# Tuning a nanobody against a sugar transporter subunit

The target is PTS lactose/cellobiose transporter subunit IIA from Erysipelotrichales.

Target sequence: MEQSEAVCFQMIASIGEATACYMEALETAKNGDFVKAGLLIQQGEQNALSCHREHATLLSAMANHEKIEISLLLMHAEDQMMNGEMIKLMVKELIEVYQTIKA

Starting nanobody, numbered sequentially along the chain: QVQLVESGGGLVQVGGSLRLSCVVSGSSVNLLIMGWYRQAPGKRREMVADIYDSGVTEYAGSVKGRFTISRDNAKKTSYLQMNNVKPEDTGVYYCRLLDSGDYWGQGTQVTVSS

Modelled complex:
């Protein structure tokens, strides 16, 4: 397995865990437990930082004029990373809505 | 044009402390993640610390408990407080910003003397 493939798989795994945390946070908030929902968002962000760190190592190689291969796997990993940030944004907004409704 | 300018590097004795600053200038919309990376001669650049706009942080295991990253969003500045420094901390320290793009500073040298 290429070293760049391993990084991409790690990125996908990390952002997948983050996204799962965000979706659980939303469900938790729908059930009225906003403290736990906030903790789940933080847990998701911890996993997302790991994904962004792995991504930064790839970008650092490009800045040093090192070659990195563009592949469908890399494109998929970047798509998942961006989707994770979007899901977090939407979940946080929806949690605010549930807080307001149940206040 | 987004630019990152590091400052605060220099010579520090083993066990000492040093504080690095990184100021973001230019048009940036969102300071999503700010971070510090370092590179020793002949080695790859490695993460030292990252911080989300929420305040959630990640540290390299080798610096956890000794280094602290923080940010001041009003000043568009990140800080790396380096305590109890070791010879292994010697290297060029780069500021990183993830906003709409991924940006790096030109680096500041930190040298730990025994």
């Amino acid at each position: 397995m290429e070293q760049s493939e391993a990084v991409c798989f790690q990125m996908i795994a990390s952002i997948g865990e983050a996204t799962a945390c965000y979706m659980e946070a939303l469900e938790t908030a729908k059930n009225g437990d906003f403290v736990k929902a906030g903790l789940l968002i933080q847990q998701g962000e911890q996993n997302a930082l790991s994904c962004h760190r792995e991504h930064a190592t790839l970008l650092s190689a490009m800045a040093n004029h090192e070659k990195i291969e563009i592949s469908l796997l890399l494109m998929h990993a970047e798509d998942q990373m961006m989707n994770g940030e979007m899901i977090k944004l939407m979940v946080k907004e929806l949690i605010e809505v549930y807080q307001t409704i149940k206040a | 044009q987004v630019q990152l300018v590091e400052s605060g590097g220099g010579l520090v004795q083993v066990g000492g402390s040093l504080r690095l600053s990184c100021v973001v200038s230019g048009s940036s919309v969102n300071l999503l993640i700010m971070g510090w990376y370092r590179q020793a001669p002949g080695k790859r650049r490695e993460m030292v610390a990252d911080i989300y706009d929420s305040g959630v942080t990640e540290y390299a295991g080798s610096v956890k408990g000794r280094f602290t990253i923080s940010r001041d969003n009003a000043k568009k500045t990140s800080y790396l407080q380096m305590n109890n420094v070791k010879p292994e901390d010697t290297g060029v320290y780069y500021c990183r910003l993830l906003d709409s793009g991924d940006y790096w500073g030109q680096g500041t040298q930190v040298t730990v003397s025994s």

None of these binders has been made or tested, and all structures and binding effects are predictions.

## CDR2 and its neighbors

Trial 1. The binder's Val56, in CDR2, rests against the target's Gln42, Glu45 and Gln46. What does V56I do?

Result: Computed binding goes down sharply, and no reliable complex emerges. Isoleucine adds just one carbon, which suggests there is little spare room against this helix.

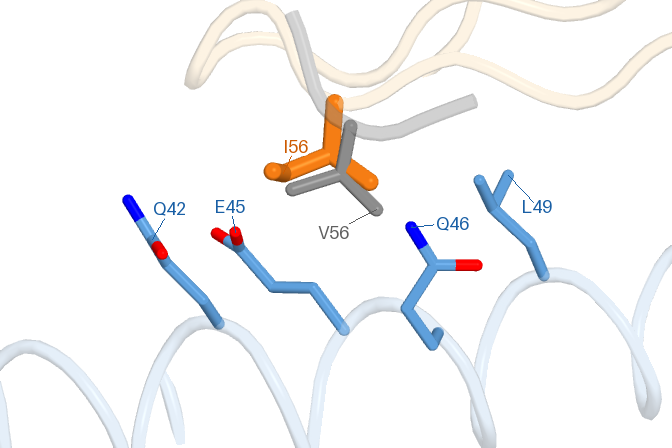
V56I beside target Gln42, Glu45, Gln46 and Leu49, with the old side chain gray, the new one orange and target residues blue. In every panel, a dashed line is a polar contact in that particular model; the description keeps to bonds found in a majority of the models.

Trial 2. Binder Ile33, in CDR1, contacts target Leu49 and His52. Binder Tyr52 lies against target Glu45, Ala48, Leu49 and Glu85, hydrogen-bonding to the last. How does I33W+Y52I fare?

Result: The pair is predicted to weaken binding greatly, leaving the binder's placement uncertain. Tryptophan may crowd the surface while isoleucine gives up the hydrogen bond, but their effects cannot be separated.

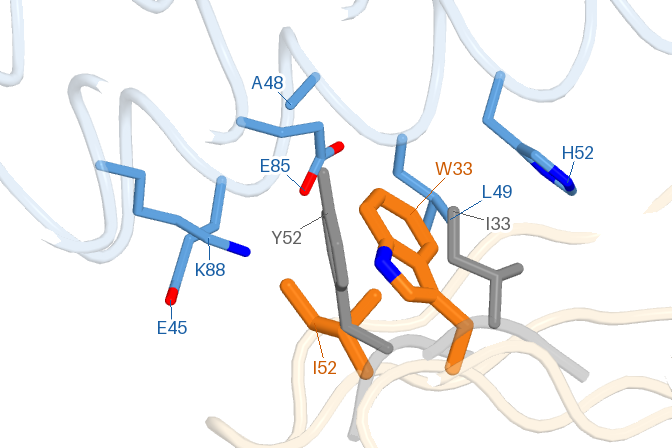
I33W+Y52I with target Glu45, Ala48, Leu49, His52, Glu85 and Lys88.

Trial 3. In CDR2, Asp50 grazes target Leu49 and Arg53, and the backbone of Thr57 hydrogen-bonds to target Gln46. What follows from D50N+T57F?

Result: This variant is expected to be a stronger binder and becomes the current lead. Both positions keep the same contacts, so these explain neither the gain nor which mutation supplies it.

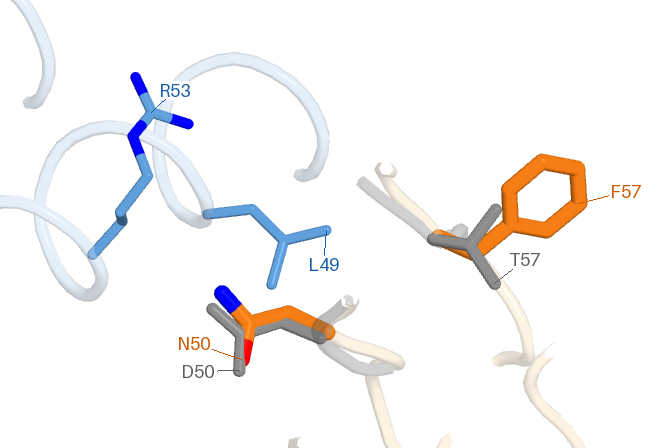
D50N+T57F near target Leu49 and Arg53.

Trial 4. Binder Val56 sits on target Gln42, Glu45 and Gln46, while Asp102, in CDR3, meets target Leu59. Does V56H+D102W help or hurt?

Result: It is expected to hurt badly, and the complex cannot be modelled with confidence. Both new rings need more room than the side chains they replace, so either could be responsible.

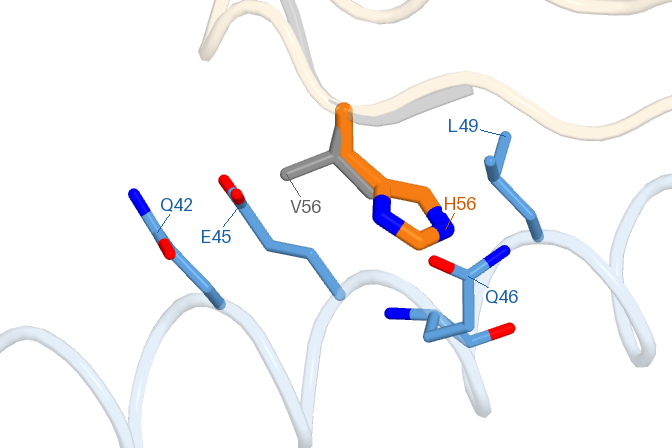
V56H laid onto the earlier pose, with target Gln42, Glu45, Gln46 and Leu49.

Trial 5. The current lead's Asn50 brushes target Leu49 and Arg53, and its Val56 covers target Gln42, Glu45 and Gln46. What about N50Y+V56I?

Result: Computed binding drops steeply, with no dependable pose. V56I does the same alone in trial 1, so little can be concluded about tyrosine at position 50.

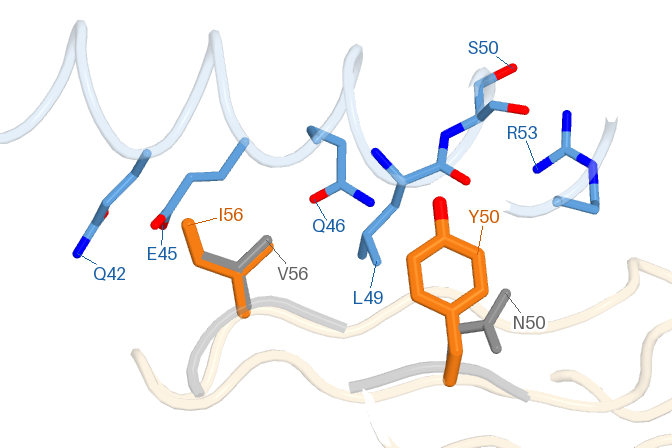
N50Y+V56I on the earlier pose, with target Gln42, Glu45, Gln46, Leu49, Ser50 and Arg53.

Trial 6. Next to binder Val56 and its contacts with target Gln42, Glu45 and Gln46, binder Phe57 makes a backbone hydrogen bond to that same Gln46. How does V56I+F57I compare?

Result: A much weaker binder is expected, again without a trustworthy pose. None of the backgrounds tried accommodates Ile56, pointing to a tight size limit there.

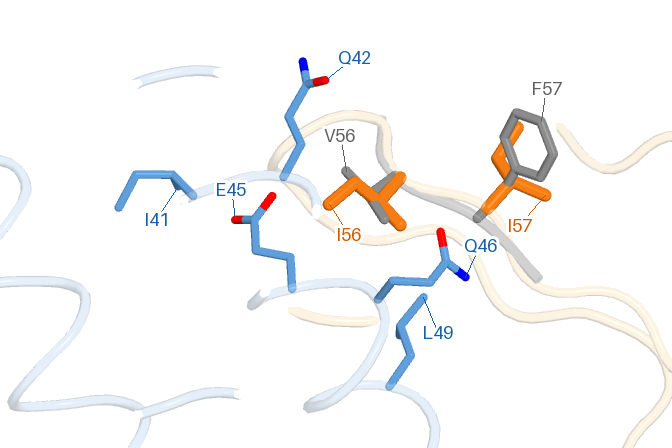
V56I+F57I on the earlier pose, with target Ile41, Gln42, Glu45, Gln46 and Leu49.

## CDR3 and target residues 52 to 60

Trial 7. In the current lead, Arg96 of CDR3 only skims target His52, His55 and Ala56. What is the effect of R96Y?

Result: The mutation is predicted to boost binding and joins the current lead. Tyr96 settles against target Ala56, although binder Glu58 loses its contact with target Leu49. A flat, neutral ring probably covers the small nonpolar alanine better than a flexible, charged arginine does.

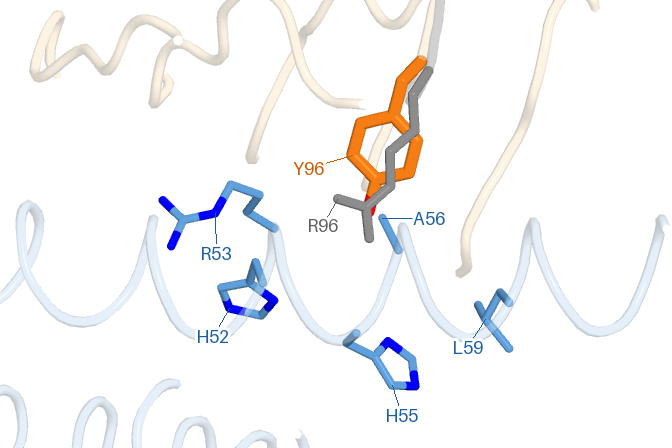
R96Y with target His52, Arg53, His55, Ala56 and Leu59.

Trial 8. Binder Leu98 leans on target His52, and binder Asp102 on target Leu59. Which way does L98V+D102S move binding?

Result: Computed binding goes up, and both mutations are carried forward. Val98 now only grazes target His52, Ser102 lightly touches target His55 and Leu59, and binder Glu58 regains target Leu49. Smaller CDR3 side chains may let the nanobody seat better, though neither mutation can be credited alone.

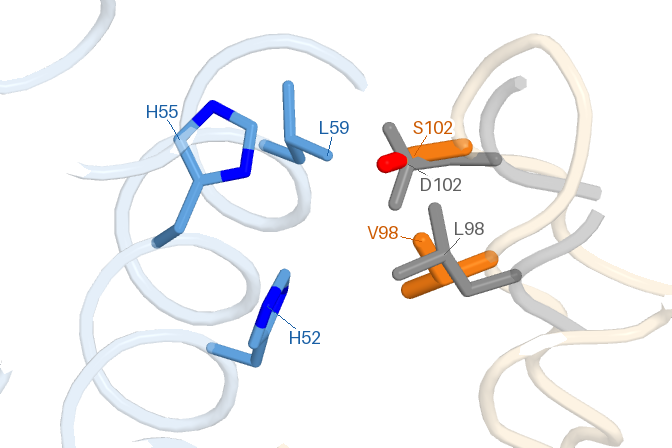
L98V+D102S with target His52, His55 and Leu59.

Trial 9. The current lead's Ser102 makes light contact with target His55 and Leu59. What does S102V bring?

Result: It is predicted to diminish binding substantially. Val102 keeps the same faint contacts, but the binder's framework Arg45 comes away from target Ser60. A branched, nonpolar side chain may shift this edge of the interface without adding useful packing.

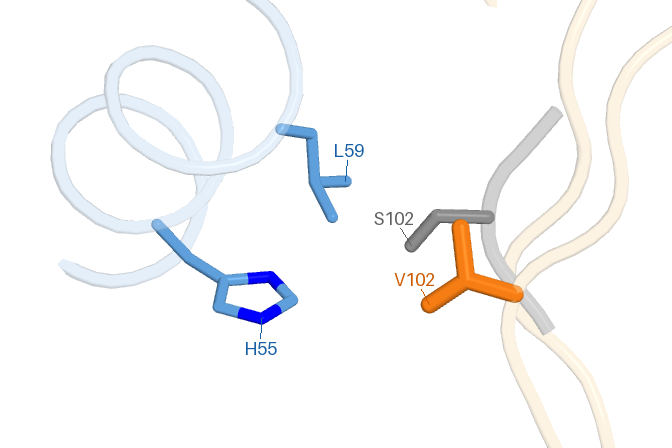
S102V with target His55 and Leu59.

## Around target Leu49 and Arg53

Trial 10. Binder Ile33 contacts target Leu49 and His52. Glu58, in CDR2, lies against target Leu49 and Arg53 and forms a salt bridge with the arginine. How does I33M+E58Y do?

Result: Predicted binding weakens severely, and no convincing pose is found. Tyrosine cannot make the salt bridge, a plausible cause, but the more flexible methionine could also contribute.

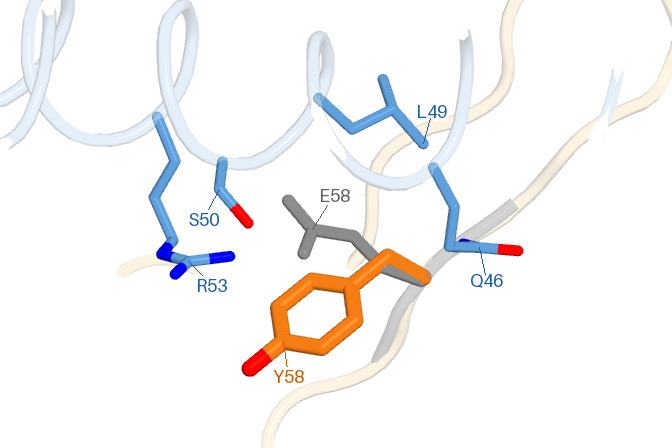
E58Y on the earlier pose, with target Gln46, Leu49, Ser50 and Arg53.

Trial 11. The backbone of binder Phe57 bonds to target Gln46, and binder Glu58 pairs with target Arg53. What happens with F57A+E58R?

Result: The combination is expected to hurt greatly, leaving the binding mode unresolved. Arg58 would put a positive charge beside the target's arginine, though losing the Phe57 ring may matter too.

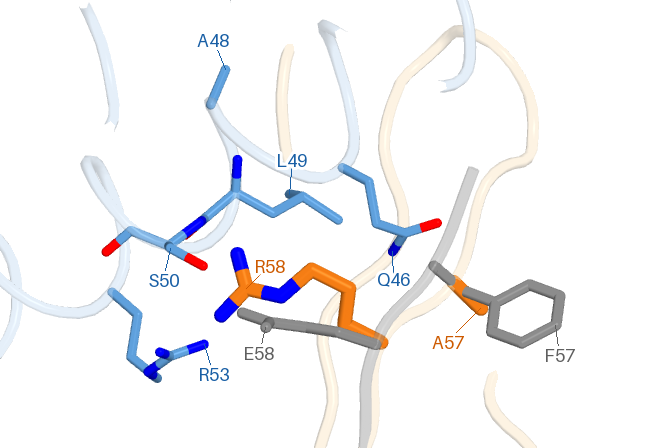
F57A+E58R on the earlier pose, with target Gln46, Ala48, Leu49, Ser50 and Arg53.

Trial 12. Binder Phe57 engages target Gln46 through its backbone. What does F57K do by itself?

Result: Computed binding falls a long way, with no reliable pose. Lysine could make the same backbone bond, so the contacts do not explain the loss. The side chain may influence the shape of CDR2.

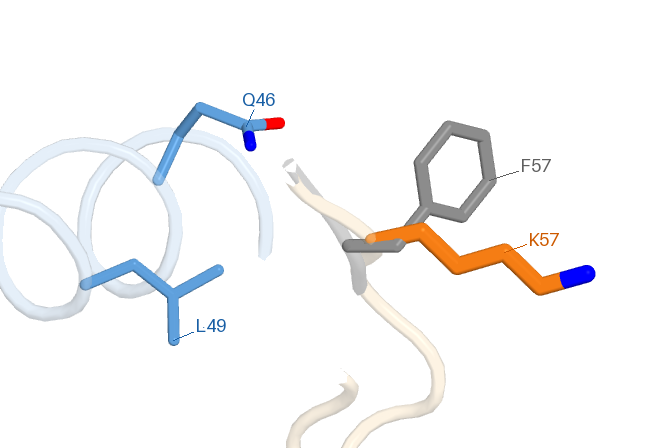
F57K on the earlier pose, with target Gln46 and Leu49.

## Around target Glu45 and Glu85

Trial 13. Leu32, in CDR1, rests on target Glu85. How does L32F change things?

Result: The variant is expected to be a far weaker binder. Yet Phe32 reaches both Glu85 and Met86 on the target, and binder Asp53 gains a salt bridge with target Lys88. Binder Tyr96 also hydrogen-bonds to the backbone of target His52, against which binder Val98 now presses. These gains leave the decline unexplained, a reminder that more contacts need not mean a better fit.

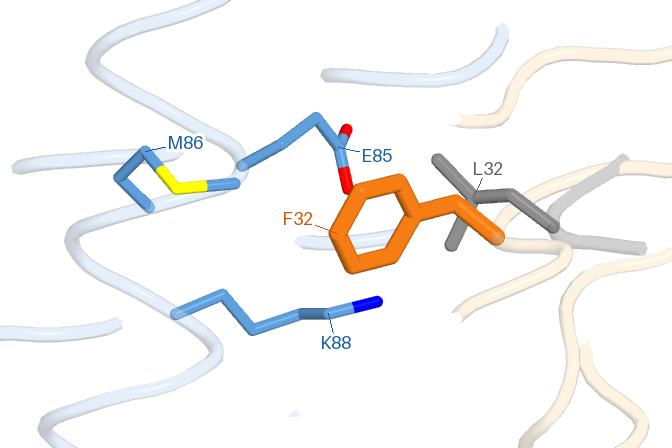
L32F with target Glu85, Met86 and Lys88.

Trial 14. Binder Tyr52 spans target Glu45, Ala48, Leu49 and Glu85 and hydrogen-bonds to Glu85. What is the outcome of Y52H?

Result: It is predicted to weaken binding markedly. The new histidine keeps target Glu45 and Leu49 and bonds to target Lys88, but loses Ala48 and Glu85. An unfavorable approach between binder Asp53 and target Glu45 also disappears, without making up the difference. Tyrosine's longer reach seems to matter.

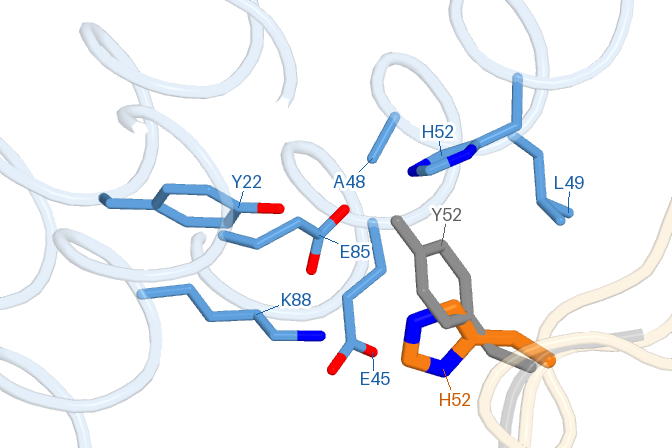
Y52H with target Tyr22, Glu45, Ala48, Leu49, His52, Glu85 and Lys88.

Trial 15. Binder Tyr52 links the target's Glu45, Ala48 and Leu49 to its Glu85, while binder Val98 just reaches target His52. What comes of Y52I+V98P?

Result: Computed binding goes down heavily. Ile52 retains only target Glu45 and Leu49. Pro98 sits closely against target His52, but the binder's framework Trp104 loses target Ala56. The lost reach to target Glu85 echoes trial 14, although proline may share the blame.

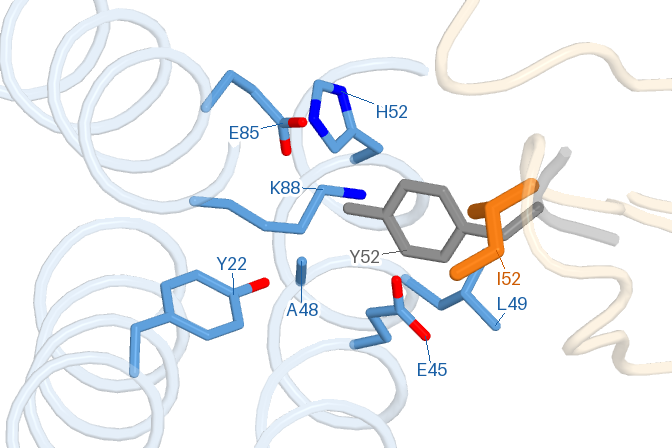
Y52I with target Tyr22, Glu45, Ala48, Leu49, His52, Glu85 and Lys88.

Trial 16. Binder Leu32 lies against target Glu85. What does L32E do there?

Result: This mutation is predicted to diminish binding, though less than L32F. Glu32 keeps only a glancing contact with target Glu85, probably because the two negative charges repel.

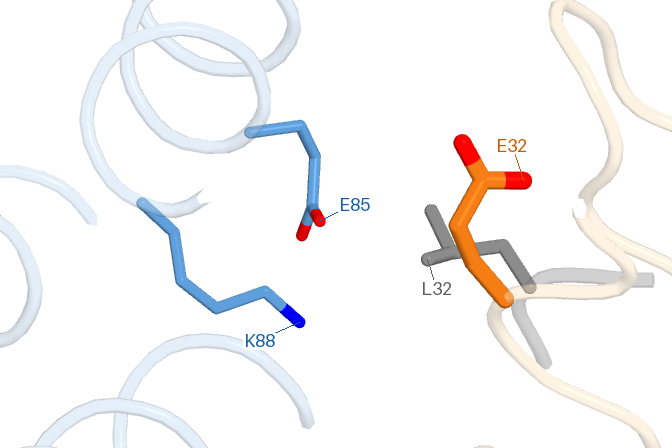
L32E with target Glu85 and Lys88.

Trial 17. In CDR2, Ser54 hydrogen-bonds to target Glu45, while Glu58 contacts target Leu49 and pairs with target Arg53. How does S54N+E58Q fare?

Result: The pair is expected to hurt considerably, and the pose becomes uncertain. Glutamine keeps glutamate's shape without its charge, and asparagine may not reproduce serine's hydrogen bond. Either could account for the loss.

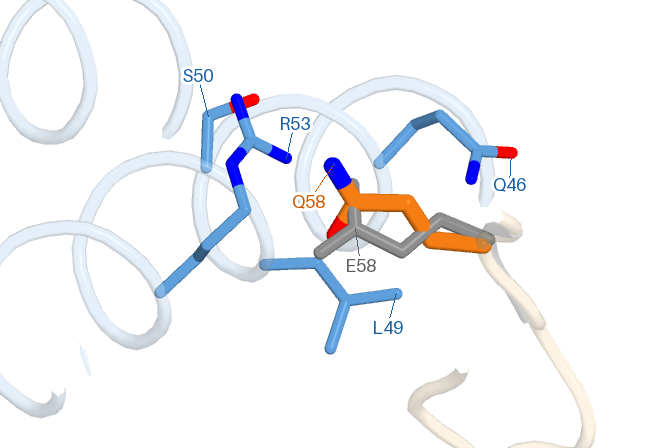
E58Q on the earlier pose, with target Gln46, Leu49, Ser50 and Arg53.

## The whole interface

The best design, from trial 8, carries D50N+T57F+R96Y+L98V+D102S. It is expected to be a much stronger binder than the starting nanobody, and its interface is modelled with confidence.

Best design: QVQLVESGGGLVQVGGSLRLSCVVSGSSVNLLIMGWYRQAPGKRREMVANIYDSGVFEYAGSVKGRFTISRDNAKKTSYLQMNNVKPEDTGVYYCYLVDSGSYWGQGTQVTVSS

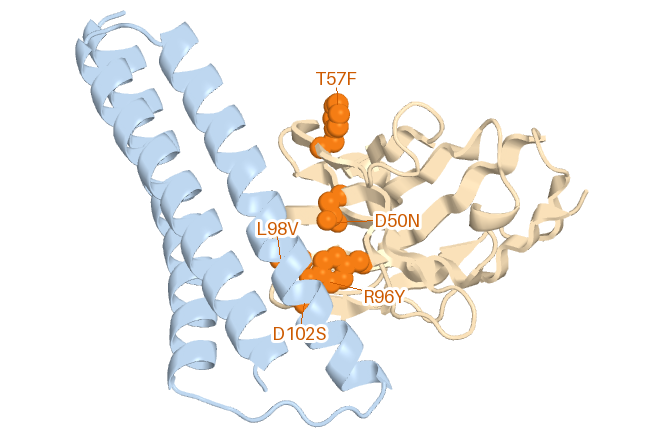
The final complex, with the target pale blue, the binder pale orange and side chains that differ from the start as orange spheres.

The predictions favor a closely fitted CDR2 along the target helix from Gln42 to Arg53. Binder position 52 suits tyrosine, which reaches target Glu85, and position 56 suits compact valine. Ser54 and Glu58 supply polar partners for target Glu45 and Arg53, though neither is mutated alone. Phe57 with Asn50 is favored for reasons the contacts leave open. In CDR1, Leu32 offers a medium-sized, uncharged side chain to target Glu85, and Ile33 covers target Leu49 and His52.

In CDR3, the predictions favor tyrosine at 96 over target Ala56, with small Val98 and small, polar Ser102 nearby. The framework completes the surface: Tyr37 and Trp104 meet target Ala56, Met47 meets target Arg53, Arg45 and Trp104 meet target Ser60, and Arg44 forms a salt bridge with target Glu66.

On the binder, the predictions argue against enlarging Val56, shortening Tyr52, or placing lysine at 57, valine at 102, or phenylalanine or glutamate at 32. Every variant that gives up the negative charge at 58 also has much weaker computed binding.